Designing a nanobody against a HicB-like antitoxin

A single phenylalanine, set in a loop just beyond a helix, is the only aromatic residue in the site considered here. The target is a HicB-like antitoxin domain protein, and the binder is a nanobody. Every structure and binding outcome below is computed, and none was measured in an experiment.

Target sequence: MKFNVTLDRDEDGIWIVECPSIPGCVSQGNTKEEALENIQDAIAACLQVRAERGFPLTIETQQVEVIA

Starting nanobody: AVQLQASGGGFVQPGGSLRLSCAASGFKPRPLSMGWFRQAPGKEREFVSAINLYTDETYYADSVKGRFTISRDNSKNTVYLQMNSLRAEDTATYYCAAADFASAFADDESIYDYWGQGTQVTVSS

Here is the predicted structure of the unmutated complex.
């Protein structure tokens, strides 16, 4: 499976990665590469809990146009 | 190696207060989730409170809402549980737990890979 993720850096310069289609799924790393590796394990763990609780594995995401 | 050191337990009268601390070490760079679970003798371990250390979102079991407050230090390596209005049913061993990722199911034991040795809280007159 493939997941879209967002990358940002916190106030200490640590890379933060979130998976928007999985609520609350967040990982981090000292480098971008490390953070992207870590989100894979975090996604797997989050999917396991969702499956055990009978939730859909992911939530729906959509793109919207914003006129600025 | 990751280590969690819980402290601050003790004996207190009903209505009293205690503050638990849990210091994490060995995470790279730091934990993303920390929480508290408790177990009374003969009972299953139960969720008490947790914090997402990236968003600062907090979670509480219904039995402790309004009485307990979870917080963290500026380094995000230590969390605290301020326990007010303590009752006899709060008597338990309190375990600190942590993970290097975060989940919306912060009350689920399975997300926490690291556990401290526990600290005893006893509420009796």
């Amino acid at each position: 499976m493939k997941f879209n993720v967002t990358l940002d850096r916190d106030e200490d310069g640590i890379w933060i990665v979130e998976c928007p289609s999985i609520p609350g799924c967040v990982s981090q790393g000292n480098t971008k590469e490390e953070a992207l590796e870590n989100i894979q394990d975090a996604i797997a763990a989050c999917l396991q809990v969702r499956a055990e609780r009978g939730f859909p594995l992911t939530i729906e995401t959509q793109q919207v146009e914003v006129i600025a | 190696a990751v280590q969690l050191q819980a402290s601050g337990g003790g004996f207190v009268q009903p209505g009293g207060s205690l503050r638990l601390s849990c210091a994490a070490s060995g995470f790279k760079p730091r934990p993303l989730s920390m929480g508290w679970f408790r177990q009374a003798p003969g009972k299953e371990r139960e969720f008490v409170s947790a914090i997402n250390l990236y968003t600062d979102e907090t979670y509480y079991a219904d039995s402790v809402k309004g009485r307990f407050t979870i917080s963290r230090d500026n380094s995000k390596n230590t969390v605290y549980l301020q326990m007010n209005s303590l009752r006899a049913e709060d008597t338990a061993t309190y375990y600190c737990a942590a993970a290097d990722f975060a989940s919306a199911f912060a009350d689920d034991e399975s997300i926490y890979d690291y556990w401290g040795q526990g600290t005893q809280v006893t509420v009796s007159s």

The starting design has no reliably modelled position on the target. Each round changes the best design so far, in one or more of the nanobody's binding loops, CDR1, CDR2 and CDR3.

Round 1. What does Ser103→Gln + Phe105→Gln do in CDR3?

Prediction: Binding is essentially unchanged. With two neutral amides the nanobody's placement remains uncertain, so no contacts can be assigned. The starting design stays.

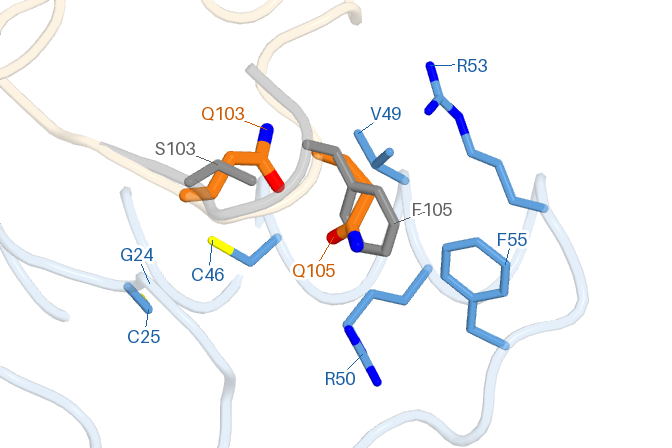
Ser103→Gln + Phe105→Gln near target Cys25, Val49, Arg50 and Arg53, with old side chains gray, new ones orange and target residues blue. The close-ups each come from a single predicted structure, whose polar contacts are dashed; the text follows the consensus of the predictions, so the two can differ.

Round 2. How does Leu32→Ile in CDR1 fare?

Prediction: The effect is neutral. Moving the branch point of this hydrophobic side chain leaves the complex undefined, and leucine stays.

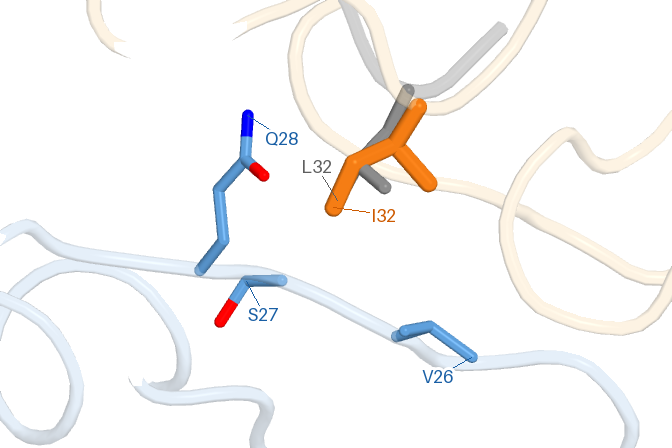
Leu32→Ile beside target Val26, Ser27 and Gln28.

Round 3. What follows from Pro29→His, also in CDR1?

Prediction: Affinity is expected to stay about the same. Histidine removes proline's backbone constraint, but no dependable binding arrangement emerges, and the change is dropped.

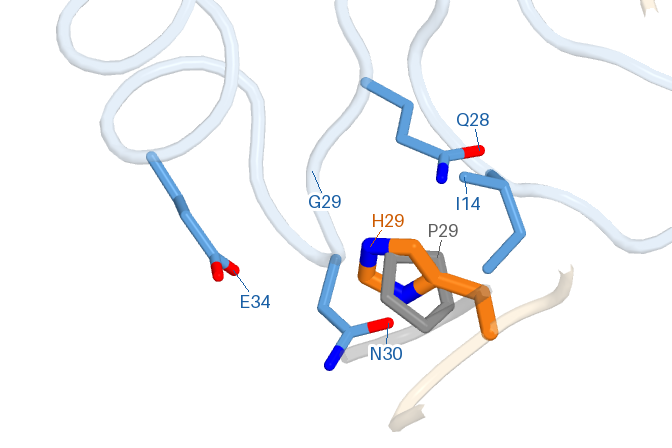
Pro29→His with target Ile14, Gln28, Asn30 and Glu34.

Round 4. What happens with Tyr54→Met + Ala102→Trp, in CDR2 and CDR3?

Prediction: Binding is about unchanged. Contacts can now be described: Met54 rests against target Ile16 and Val26, and Trp102 forms a backbone hydrogen bond with the backbone of target Val26. They bring no clear advantage, and neither change is kept.

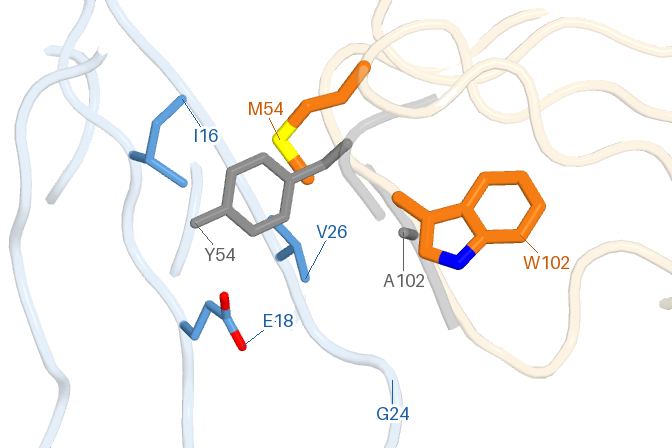
Tyr54→Met + Ala102→Trp with target Ile16, Glu18, Gly24 and Val26.

Round 5. What is the effect of Phe105→Asp?

Prediction: The change is expected to enhance affinity. The previously unplaced nanobody now has Asp105 forming salt bridges with target Arg50 and Arg53, while touching target Val49 and Phe55. A carboxylate probably suits this positively charged stretch of helix better than phenylalanine or the neutral glutamine of round 1. Asp105 is carried forward.

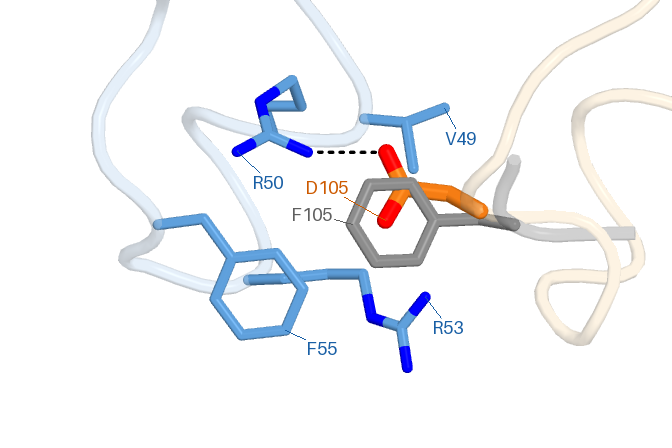
Phe105→Asp with target Val49, Arg50, Arg53 and Phe55.

Round 6. How does the design respond to Pro29→Leu + Ala104→Asp?

Prediction: Binding is improved. Leu29 keeps proline's contacts with target Ile14 and Gln28 and extends to target Gly29 and Asn30. Asp104 keeps alanine's contact and backbone hydrogen bond with target Pro23, and also touches target Gly24.

Nearby, binder Lys28 gains a salt bridge to target Glu34, and binder Arg30 a hydrogen bond to target Gln28. CDR1 may fit better without proline, although this round alone cannot divide the credit. Both changes are kept.

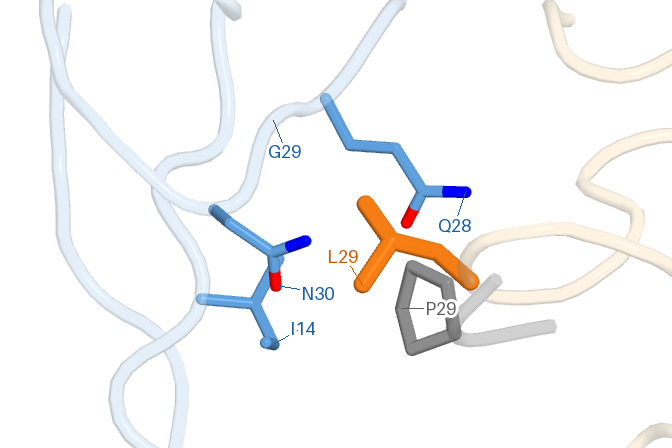
Pro29→Leu with target Ile14, Gln28, Gly29 and Asn30.

Round 7. What comes of lengthening an acid with Asp105→Glu?

Prediction: The effect is neutral. Glutamate preserves the salt bridges to target Arg50 and Arg53 and adds packing against target Arg50 and Phe55, but binder Asp104 loses its backbone bond to target Pro23. Either acid appears to serve, and aspartate stays.

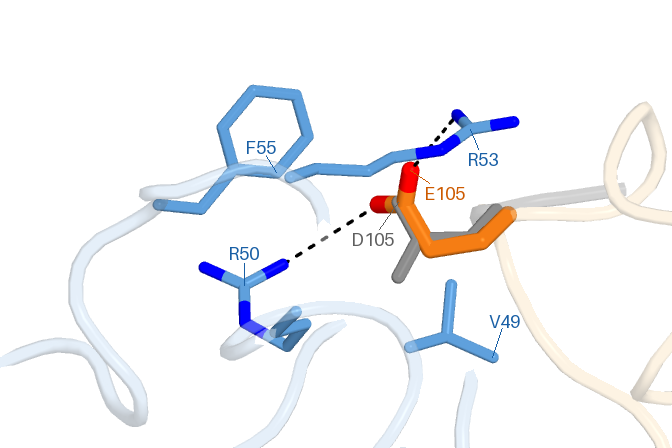
Asp105→Glu with target Val49, Arg50, Arg53 and Phe55.

Round 8. What does Glu109→Pro do in CDR3?

Prediction: Binding is about the same. Neither residue makes lasting contact with the target. Binder Asp105 loses its salt bridge to target Arg53 at no evident cost, and the change is not adopted.

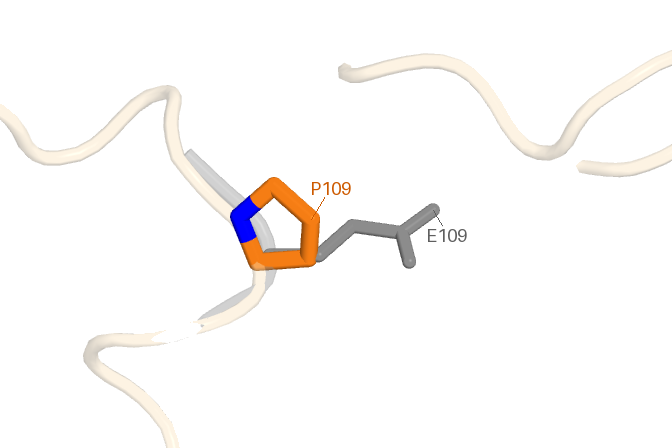
Glu109→Pro, with no target residue near enough to be drawn.

Round 9. How does Tyr54→Arg + Ile111→Tyr fare?

Prediction: This is a much poorer predicted binder. Arg54 exchanges tyrosine's packing against target Ile16 and Val26 for a salt bridge with target Glu18. In CDR3, Tyr111 meets target Cys46 and Val49, where isoleucine only grazes Val49. Binder Arg30 loses a hydrogen bond to target Gln28, and binder Asp105 loses its contacts with target Val49 and Arg53.

A charge beside a hydrophobic patch, a bulky ring against the helix, or both could be responsible. The pair is discarded.

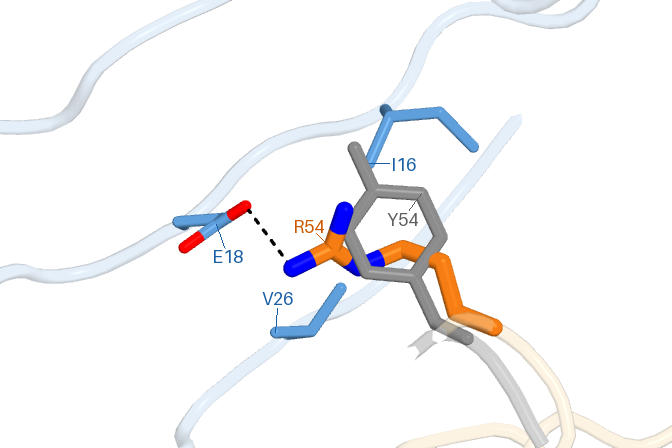
Tyr54→Arg with target Ile16, Glu18 and Val26.

Round 10. What happens on reverting one position with Asp104→Ala?

Prediction: Affinity is expected to be about unchanged. Alanine gives up the contact with target Gly24 but keeps the packing and backbone bond to target Pro23. This points to Leu29 as the main source of the gain in round 6. The best design so far retains Asp104.

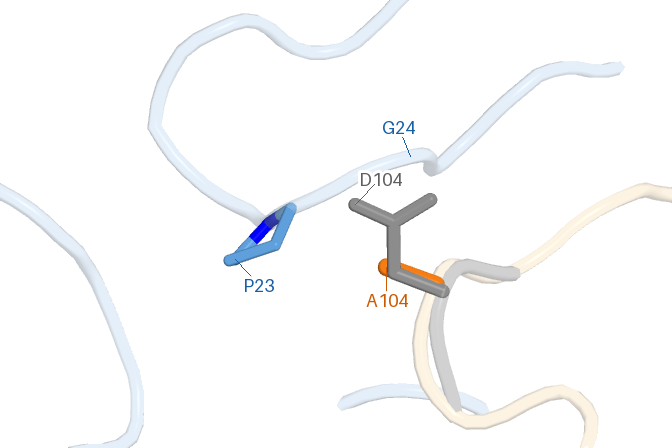
Asp104→Ala beside target Pro23 and Gly24.

Round 11. What is the effect of Arg30→Lys in CDR1?

Prediction: Binding is essentially unchanged. Lysine keeps the backbone hydrogen bond to target Gln28 and lies against that residue, but loses arginine's other bond to it and the salt bridges to target Asp10 and Asp12. The bridge from binder Asp105 to target Arg53 also goes. These polar links may add little net stability, perhaps because water competes for them. Arg30 stays.

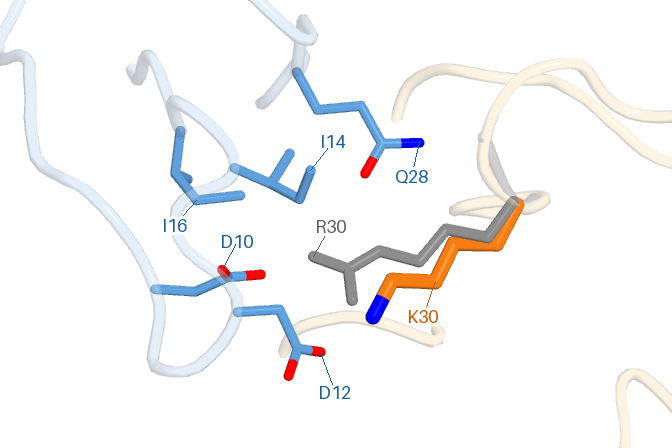
Arg30→Lys with target Asp10, Asp12 and Gln28.

Round 12. What follows from Asp104→Phe?

Prediction: Binding is far weaker. Phenylalanine keeps the same backbone bond to target Pro23 and the same contacts with target Pro23 and Gly24, so these do not explain the loss. Since alanine and aspartate are both tolerated, the ring's bulk may be the problem. The change is rejected.

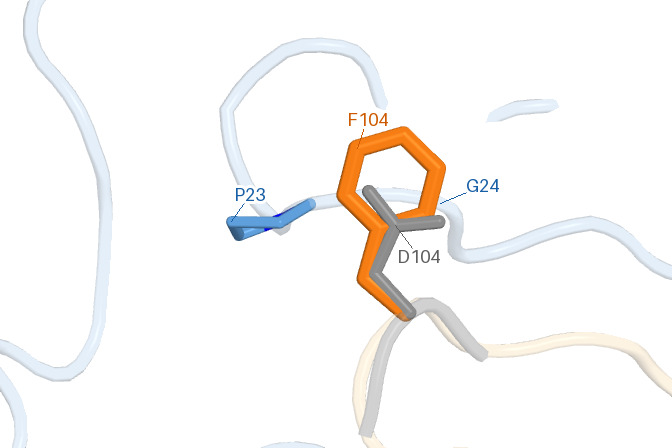
Asp104→Phe beside target Pro23 and Gly24.

Round 13. What does Asp104→Phe + Asp105→Ile do?

Prediction: The effect is strongly negative. The nanobody can no longer be placed with confidence. Isoleucine cannot replace the salt bridges to target Arg50 and Arg53, but Phe104 is already damaging alone, so isoleucine's share is unknown. Both aspartates stay.

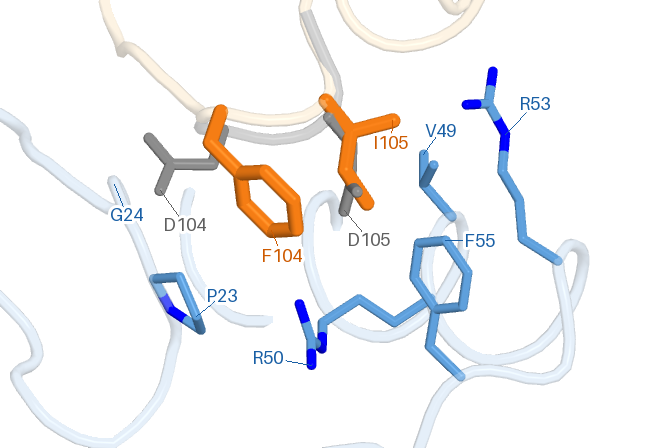
Asp104→Phe + Asp105→Ile with target Pro23, Gly24, Val49, Arg50 and Arg53.

Round 14. How does the design respond to Leu32→Ser?

Prediction: The change is expected to reduce affinity greatly. Leucine lies along the target strand at Val26, Ser27 and Gln28, whereas with serine no reliable complex is modelled. A small polar side chain probably cannot supply the packing that seats CDR1. Leucine is retained.

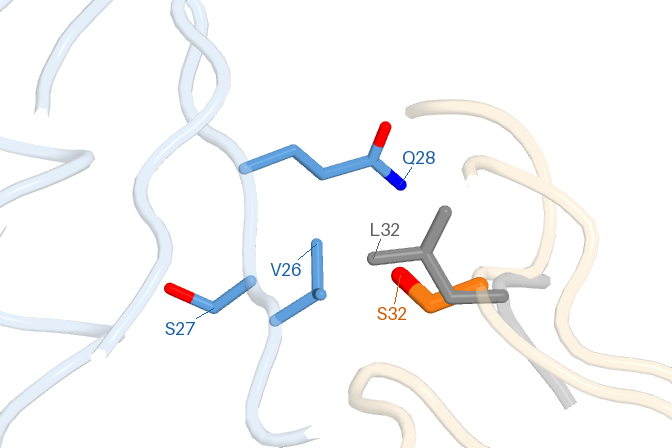
Leu32→Ser beside target Val26, Ser27 and Gln28.

Round 15. What comes of Asp108→Glu in CDR3?

Prediction: Binding is about unchanged. The longer acid still touches target Val49 and now reaches target Arg53, forming a salt bridge. That arginine already pairs with binder Asp105, which may limit the value of another partner. Asp108 stays.

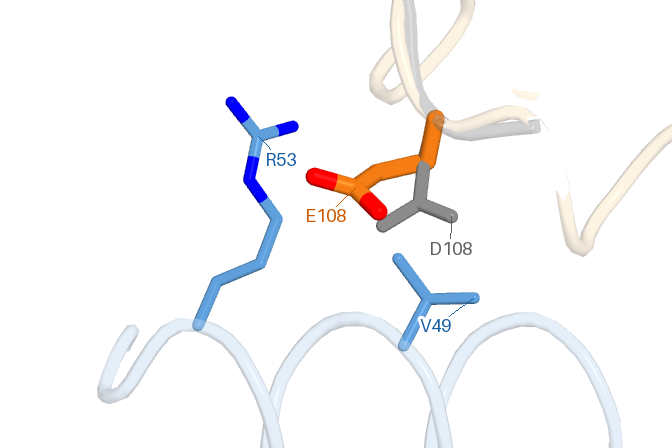
Asp108→Glu with target Val49 and Arg53.

Round 16. What happens with Ile111→Met?

Prediction: Binding is stronger. Where isoleucine only brushes target Val49, methionine settles against target Ala45, Cys46 and Val49. Binder Asp104 loses contact with target Gly24, and binder Asp105 its bridge to target Arg53. A flexible, unbranched side chain seems to fit this nonpolar helix face well enough to outweigh those losses. Met111 is kept.

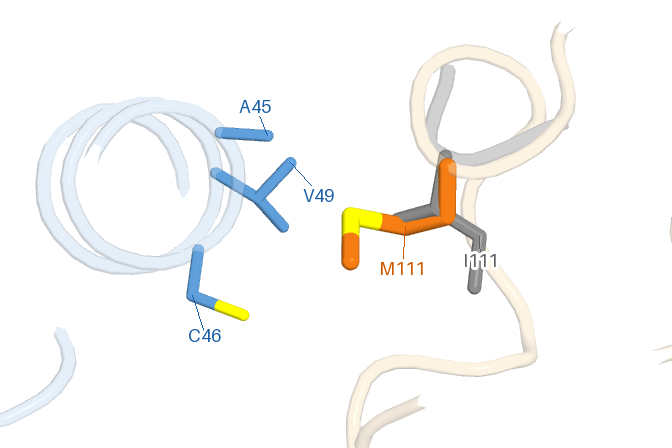
Ile111→Met with target Ala45, Cys46 and Val49.

The best design overall carries Pro29→Leu + Ala104→Asp + Phe105→Asp + Ile111→Met. It is a far better predicted binder than the starting nanobody, and its interface is modelled with confidence.

Final nanobody: AVQLQASGGGFVQPGGSLRLSCAASGFKLRPLSMGWFRQAPGKEREFVSAINLYTDETYYADSVKGRFTISRDNSKNTVYLQMNSLRAEDTATYYCAAADFASDDADDESMYDYWGQGTQVTVSS

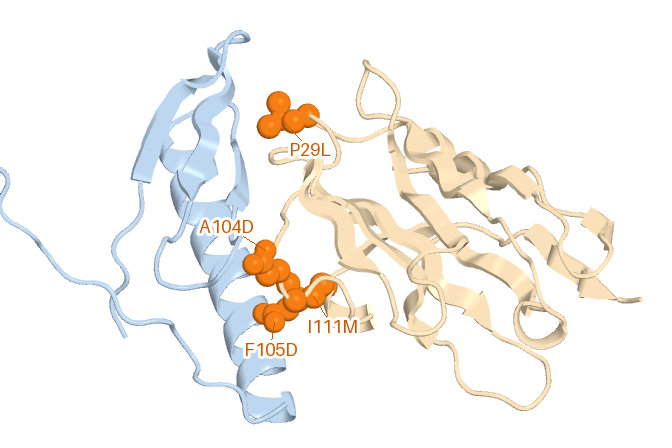
The final complex, with the target pale blue, the binder pale orange and side chains that differ from the start as orange spheres.

Against the target's helix, the predictions favor acidic and nonpolar residues together in CDR3. Binder position 105 suits aspartate or glutamate. In the final model Asp105 pairs with target Arg50, while binder Asp107 and Asp108 pair with target Arg53. Methionine is favored at binder position 111, and the untested binder Phe101 covers neighboring target Ala42 and Ala45.

Along the target's strands, the predictions favor leucines at binder positions 29 and 32, with Tyr54 over target Ile16 and Val26 and either arginine or lysine at binder position 30. Binder positions 102 and 104 bond through their backbones to target Val26 and Pro23, and alanine or aspartate suffices at 104. The predictions argue against phenylalanine at 104, serine at 32 and the combination of Arg54 with Tyr111, and an extra salt bridge does not by itself assure stronger predicted binding.